Antibody binding to the toxin Doc

The target is the bacterial toxin Doc: MTEPRRLTSEEVRVAHERQLVRFGGPPGLRDENALESALARPVNRWRYEEADLASLAAAYAFGLARNHAFVDGNKRIAFVAMMLFLRLNGARFAPDQAQATAIILGLAAGEIDEAGLTRWIRDNWPA

The starting antibody Fv, numbered sequentially along each chain, is: VH: EVQLVQSGAEVKKPGASVKVSCKASGYTFTNYIMHWVRQAPGQGLEWIGYINTKNGKTTYRRKFQGRVTMTADTSTSTVYMELSSLRSEDTAVYYCAREGDDYFLYYIEYWGQGTLVTVSS VL: DVQVTQSPSSLSASVGDRVTITCRSSQSNYRLRLLSSLSWYLHKPGKAPQLLIYEEFIRASGVPDRFSGSGSGTDFTLTISSLQPEDFATYYCQQMDAYSATFGQGTKVEIK

Predicted starting complex, target first:
Amino acid sequence: MTEPRRLTSEEVRVAHERQLVRFGGPPGLRDENALESALARPVNRWRYEEADLASLAAAYAFGLARNHAFVDGNKRIAFVAMMLFLRLNGARFAPDQAQATAIILGLAAGEIDEAGLTRWIRDNWPA
Amino acid sequence: EVQLVQSGAEVKKPGASVKVSCKASGYTFTNYIMHWVRQAPGQGLEWIGYINTKNGKTTYRRKFQGRVTMTADTSTSTVYMELSSLRSEDTAVYYCAREGDDYFLYYIEYWGQGTLVTVSS
Amino acid sequence: DVQVTQSPSSLSASVGDRVTITCRSSQSNYRLRLLSSLSWYLHKPGKAPQLLIYEEFIRASGVPDRFSGSGSGTDFTLTISSLQPEDFATYYCQQMDAYSATFGQGTKVEIK
Repeated sequence: MTEPRRLTSEEVRVAHERQLVRFGGPPGLRDENALESALARPVNRWRYEEADLASLAAAYAFGLARNHAFVDGNKRIAFVAMMLFLRLNGARFAPDQAQATAIILGLAAGEIDEAGLTRWIRDNWPA
Repeated sequence: EVQLVQSGAEVKKPGASVKVSCKASGYTFTNYIMHWVRQAPGQGLEWIGYINTKNGKTTYRRKFQGRVTMTADTSTSTVYMELSSLRSEDTAVYYCAREGDDYFLYYIEYWGQGTLVTVSS
Repeated sequence: DVQVTQSPSSLSASVGDRVTITCRSSQSNYRLRLLSSLSWYLHKPGKAPQLLIYEEFIRASGVPDRFSGSGSGTDFTLTISSLQPEDFATYYCQQMDAYSATFGQGTKVEIK
């Protein structure tokens, strides 16, 4: 159907900055190309694969958690970007916070793949 | 069990300062932002500001900028709010209030019992 | 500065009534609203405020299912499906982001 609304680089940078205000940490974008690559991942999934909001949200989180575009806060921005994308597209996703933390840490450590993250989002989709 | 226990009621003259304390227990103090909110008699809830207990950084509502100072003592798990140049309209119940632990959502989850500050001539 | 405007300012109701309270945000920019959260609080005289609903629709722990929240755009609603004696109180909405929090003016729900 219609392509979901995308997150922009500016929105992700603003969201990241707000995370630092709230939780601390040194500022800065370490690698602009790494950020652009992370944001391209869900776009490419939409264009070339069967995709739903969960799989696209997982693509945002996977790219941001693994690409380390920022000096600090990469795990947090991965979670926040996933949530922003879902909210932007009308999904009321509200997972258990402890589980979400464990999933994002596992993703960043290479212990959970993008397909596993997608399944977790689907399994915790709002009733 | 999360608990926020505030200092007792205060009576002050106009022009004075007041410092209210809020001792936290039952959780890791430095993991959560602490807000201050007040309610004057017959009025609604009014947000004053917050302190990041990990790094001491503060954000104050513009109305209070220059009169309010919030500090945190991590060794005692206590947050303080000092309001200076008191006026009669500062008479209110003052609450400390802990933010939730969500990475994305902004909400206040636990509240202290409140401290009545009375400013009378 | 973001303002939230609550209505009505007060209402009278009987036990068992359905009560609806509304809240409107002055933040017209949709994408900036995504970076904020809307919550509902209950406040009784002499007691601390109590979180009822956060993120527009999520009930806080221990809050009865007669309380529900919804939102669309800048408009948000708290509904009490069947008012109970303990529900007579003042209700506040709040919009909060990383930099500020704003409470609505409050809605006092009184016994008819």

The structures and binding effects described here, however plausible, are computed predictions and not measurements.

Does heavy-chain D102→N, in CDR-H3, hurt the antibody's binding?

Prediction: No, it helps, and this variant becomes the incumbent, the best design so far and the base for further replacements. The aspartate rests against target Q97 and makes a backbone hydrogen bond to target R22, while the asparagine only grazes target F23 and Q97. These sparser contacts do not explain the gain, though removing a negative charge may matter.

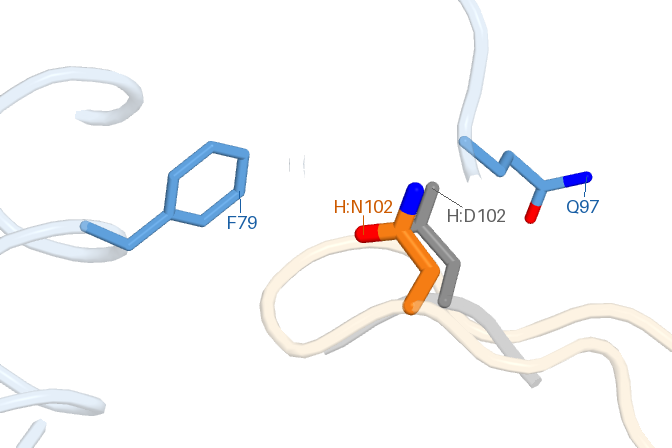
Heavy-chain D102→N, with the old side chain in gray, the new one in orange, and target F79 and Q97 in blue. These views use one predicted model apiece and draw its polar contacts as dashes; the description keeps to bonds found in a majority of the models.

Which better describes the heavy-chain Y106→D variant: a stronger binder than the incumbent, or a weaker one?

Prediction: A stronger binder, and it is carried forward. This CDR-H3 tyrosine lies against target R22. Aspartate keeps that contact and adds a salt bridge to the arginine, although heavy-chain Y103 loses a backbone hydrogen bond to target Q19. The benefit could come from the charge pairing, from shedding a bulky ring, or from both.

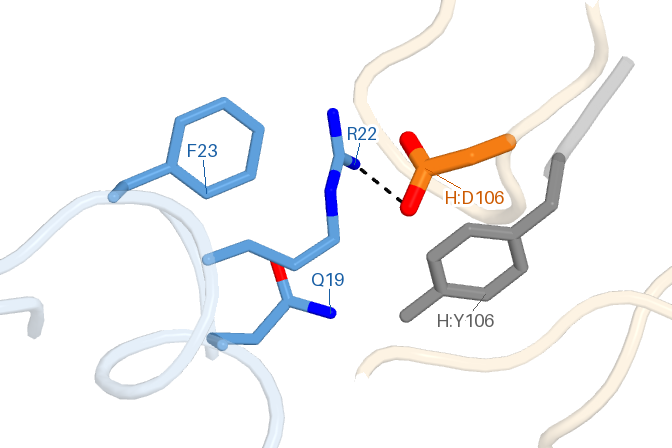
Heavy-chain Y106→D beside target Q19, R22 and F23.

What would you expect if heavy-chain D101→H were applied to the incumbent?

Prediction: Expect stronger binding, so the histidine stays. The aspartate, also in CDR-H3, makes a backbone hydrogen bond to target Q97, whereas histidine only brushes that residue. The contacts offer no clear reason for the improvement. Possibly an acid with no positive partner is a burden here.

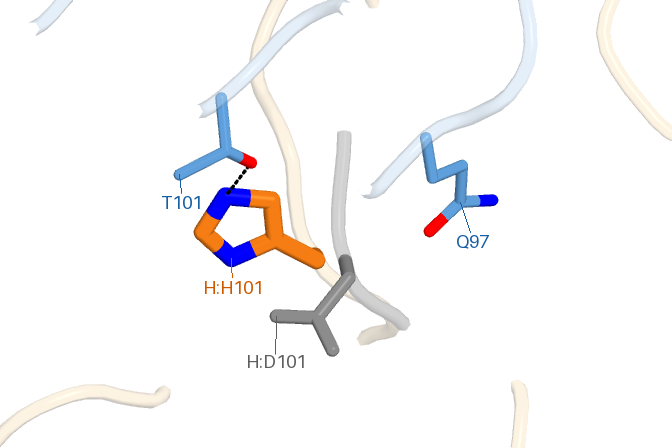
Heavy-chain D101→H with target Q97 and T101.

Does light-chain Y99→L, in CDR-L3, do anything to binding at all?

Prediction: Not really, it is neutral, and the incumbent stands. Leucine sits against target R18 and V21 just as tyrosine does, which suggests that this contact does not require an aromatic ring. Elsewhere, hydrogen bonding to target Q97 shifts from heavy-chain Y107 and light-chain Y54 to heavy-chain N102.

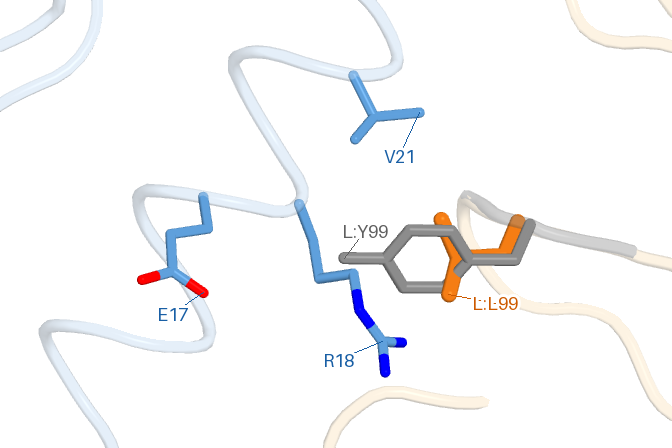
Light-chain Y99→L near target E17, R18 and V21.

How does heavy-chain F104→W rate: better binder, worse binder, or equivalent?

Prediction: Equivalent, so phenylalanine is retained. From CDR-H3 it nestles against target V80, M83, L84 and R87, along a largely hydrophobic helix face. Tryptophan covers much the same surface, trading target R87 for F79. The patch appears to accept a larger ring without rewarding it.

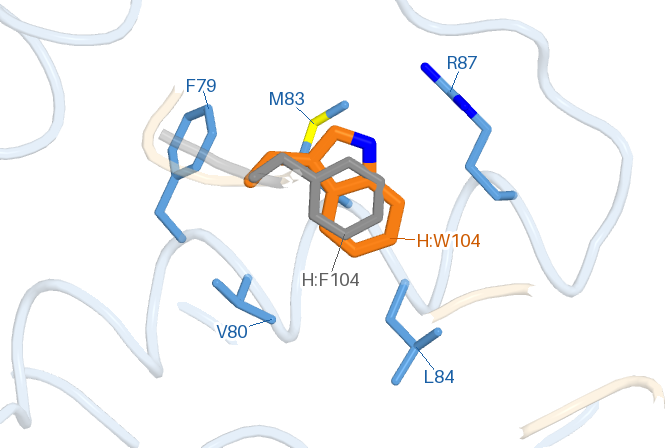
Heavy-chain F104→W with target F79, V80, M83, L84 and R87.

Does light-chain Y99→F hurt binding?

Prediction: Yes, it hurts, and tyrosine stays. Phenylalanine lacks only the hydroxyl and still meets target R18 and V21, so the contacts leave the loss unexplained. A simple need for the hydroxyl does not fit either, because leucine has none and is tolerated.

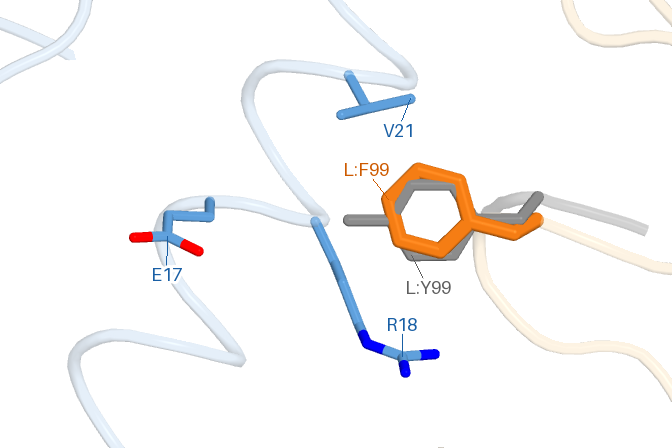
Light-chain Y99→F alongside target E17, R18 and V21.

Is the heavy-chain D106→P variant a stronger binder than the incumbent, or a weaker one?

Prediction: A stronger binder, and it takes over as the incumbent. Proline gives up the salt bridge to target R22 but still lies against that residue. Heavy-chain Y32 now reaches target Q97, heavy-chain I33 meets target F23, and heavy-chain N102 gains a backbone hydrogen bond to target Q97. Proline restricts the backbone and may hold CDR-H3 in a favorable shape. Since both aspartate and proline improve on tyrosine, compactness may count for more here than charge.

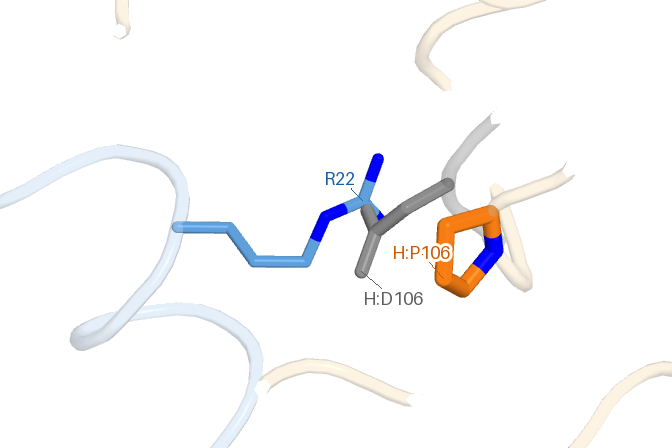
Heavy-chain D106→P next to target R22.

What would you expect from heavy-chain Y103→M, in the middle of CDR-H3?

Prediction: Expect weaker binding, and the replacement is dropped. Tyrosine fits against target F79, M83, P95, Q97 and A100 and hydrogen-bonds to the backbone of P95. Methionine keeps target F79 but turns toward T101 and I104, without that bond. A flexible side chain seems a poor substitute for a broad ring with a polar tip.

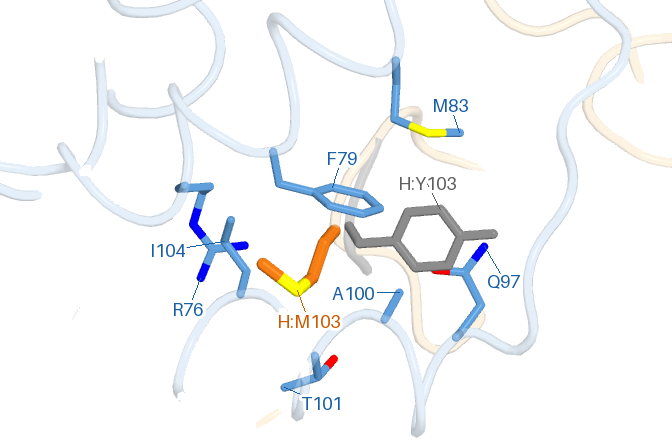
Heavy-chain Y103→M among target R76, F79, M83, Q97, A100, T101 and I104.

Does heavy-chain Y103→P have any effect on binding?

Prediction: Yes, it weakens it, and the incumbent keeps its tyrosine. Proline touches target F79 and I104, leaving behind target M83, P95, Q97 and A100 along with the hydrogen bond. Taken with the methionine result, this suggests that the site favors tyrosine's combination of reach, flat surface and hydrogen bonding.

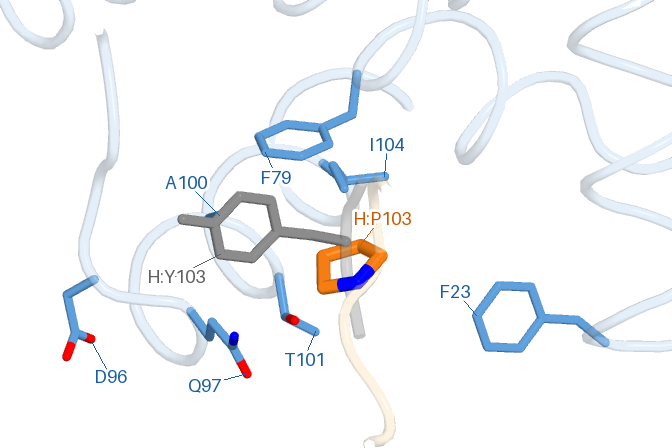
Heavy-chain Y103→P with target F23, F79, D96, Q97, A100, T101 and I104.

Does light-chain L32→R, in CDR-L1, give a better binder, a worse binder, or an equivalent one?

Prediction: An equivalent one, which is not adopted. Leucine makes only glancing contact with target R18, and arginine brings a second positive charge close to it. The repulsion may be small because a long side chain can turn toward water, or it may be offset by a salt bridge that appears between light-chain E55 and target R87.

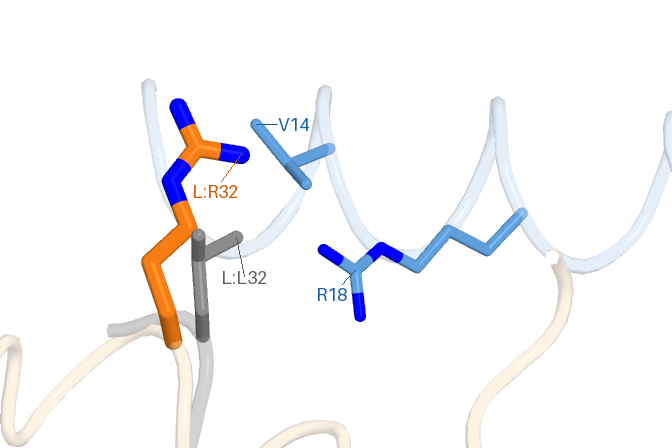
Light-chain L32→R near target V14 and R18.

Does light-chain A98→W, in CDR-L3, hurt binding?

Prediction: Yes, binding suffers, so alanine remains. It tucks against target R18 and R22, and tryptophan extends that footprint to target A15, Q19 and V80. However, heavy-chain F104 loses its backbone hydrogen bond to target R22, light-chain L35 parts from target R18, and light-chain Y99 parts from target V21. The large ring probably wins its own contacts by displacing its neighbors.

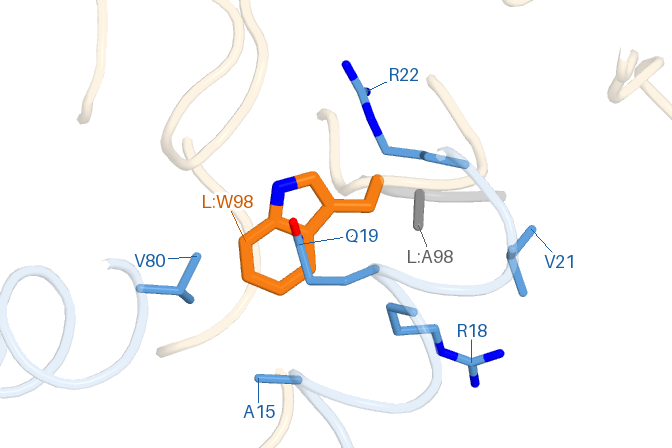
Light-chain A98→W among target A15, R18, Q19, V21, R22 and V80.

Which better describes the light-chain L32→G variant: stronger than the incumbent, or weaker?

Prediction: Neither; it binds equivalently, and leucine is kept. Glycine, like leucine, hardly engages target R18, while neighboring light-chain R31 picks up contact with target V14. With both arginine and glycine tolerated, the side chain at this position appears to contribute little.

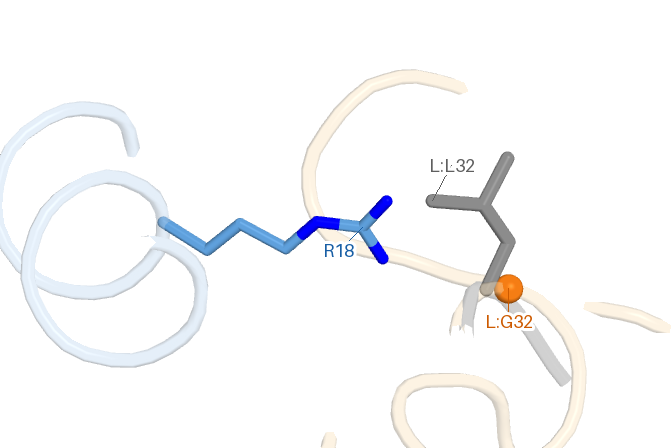
Light-chain L32→G beside target R18.

What would you expect if light-chain E56→R were introduced into CDR-L2?

Prediction: Expect much weaker binding, and the variant is set aside. Glutamate forms a salt bridge with target R87. Arginine still lies against that residue but puts like charges together, which is the likely cause of the drop. The disturbance also reaches heavy-chain Y32 and N102, which lose their hold on target Q97.

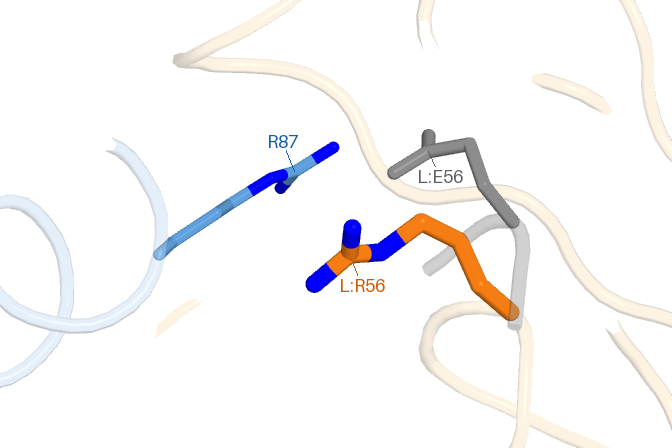
Light-chain E56→R with target R87.

Does heavy-chain N102→G do anything to binding?

Prediction: Yes, it weakens it greatly, so asparagine stays. In the incumbent, this asparagine now leans on target F23, makes backbone hydrogen bonds to target R76 and Q97, and bonds to Q97 through its side chain as well. Glycine merely skims target R22 and Q97. Asparagine's advantage over both aspartate and glycine may lie in offering a neutral polar group without making the loop too flexible.

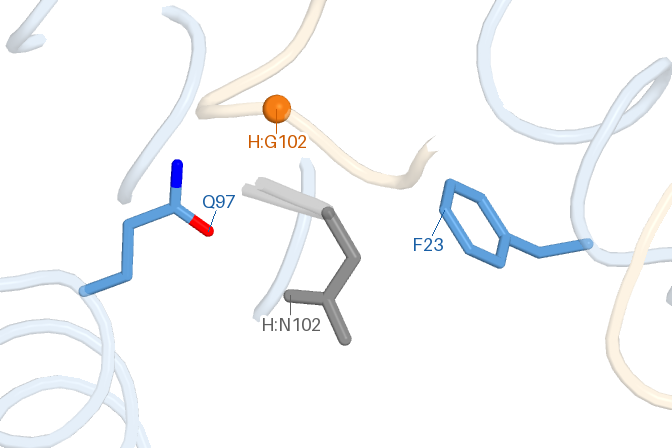
Heavy-chain N102→G near target F23 and Q97.

How does heavy-chain E99→W, at the base of CDR-H3, compare: better, worse, or equivalent?

Prediction: A far worse binder, and the incumbent is unchanged. Glutamate forms a salt bridge with target R22. With tryptophan, the antibody cannot be placed reliably on the target, so its new contacts are unknown. Loss of the charge pair and crowding by the large ring are both plausible causes.

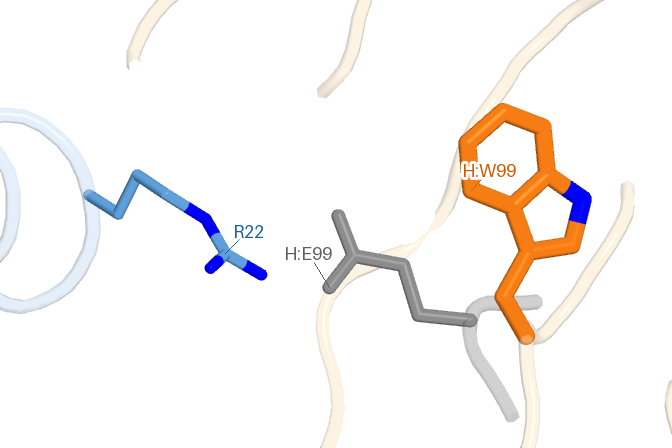
Heavy-chain E99→W, with the variant laid onto the incumbent's pose beside target R22.

Does light-chain Y30→N, in CDR-L1, hurt binding?

Prediction: No, binding is essentially unchanged, and the replacement is not taken up. Tyrosine hydrogen-bonds to target R5 and rests on target R5 and L88, whereas asparagine has no lasting contact with the target. That these interactions can go at no clear cost suggests they add little.

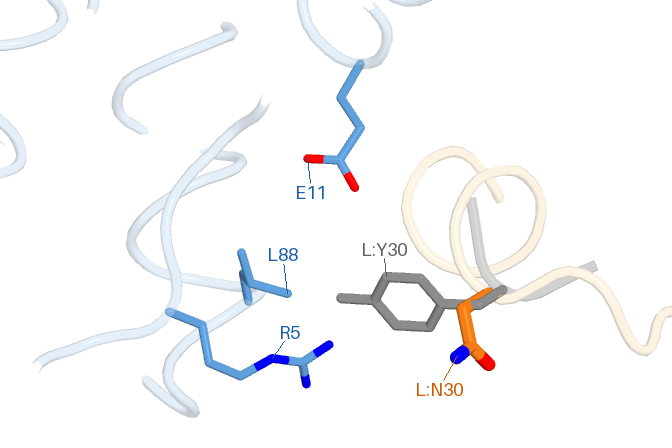
Light-chain Y30→N with target R5, E11 and L88.

Is the light-chain Y30→R variant stronger than the incumbent, or weaker?

Prediction: Neither; it binds about as well, and tyrosine remains. Arginine exchanges the contacts with target R5 and L88 for a salt bridge to target E11. Since asparagine does as well with no stable contact, neither set of interactions seems important to binding.

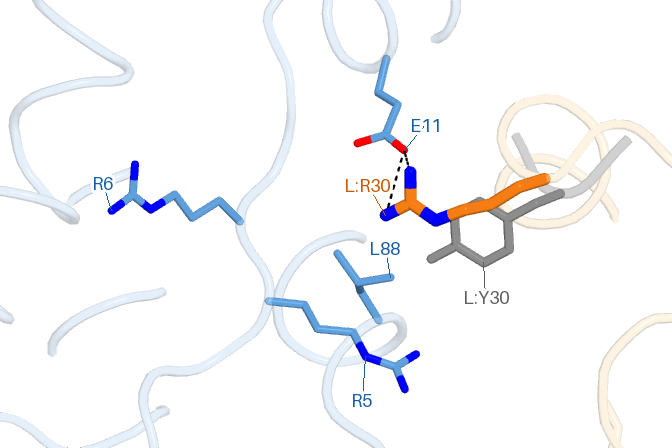
Light-chain Y30→R near target R5, R6, E11 and L88.

The best design overall carries heavy-chain D101→H/D102→N/Y106→P with the light chain unchanged, and it is predicted to bind far more strongly than the starting antibody.

Its sequence is: VH: EVQLVQSGAEVKKPGASVKVSCKASGYTFTNYIMHWVRQAPGQGLEWIGYINTKNGKTTYRRKFQGRVTMTADTSTSTVYMELSSLRSEDTAVYYCAREGHNYFLPYIEYWGQGTLVTVSS VL: DVQVTQSPSSLSASVGDRVTITCRSSQSNYRLRLLSSLSWYLHKPGKAPQLLIYEEFIRASGVPDRFSGSGSGTDFTLTISSLQPEDFATYYCQQMDAYSATFGQGTKVEIK

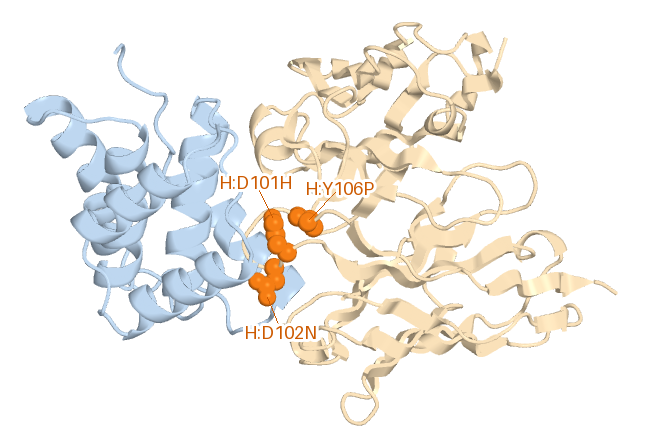
The whole final complex, with the target in pale blue, the antibody in pale orange, and the side chains that differ from the start as orange spheres.

What, then, does Doc want from a binder?

The predictions favor acids at heavy-chain 99 and light-chain 56, paired with target R22 and R87. Light-chain D97 pairs similarly with target R18, though no variant tests it. For the hydrophobic surface around target F79, M83 and L84, they favor aromatic side chains in CDR-H3: tyrosine at heavy-chain 103, and phenylalanine or tryptophan at 104. Around these, the preferred heavy-chain residues are histidine over aspartate at 101, a hydrogen-bonding asparagine at 102 facing target Q97, and a compact proline at 106 against target R22.

On the light chain, the predictions favor a small side chain at 98 and tyrosine or leucine at 99, while 30 and 32 tolerate very different residues. They argue against a positive charge at light-chain 56, tryptophan at heavy-chain 99 or light-chain 98, glycine at heavy-chain 102, loss of the tyrosine at heavy-chain 103, and phenylalanine at light-chain 99. A wider footprint or a new salt bridge does not by itself ensure stronger predicted binding, so each replacement is best judged together with what its neighbors gain or lose.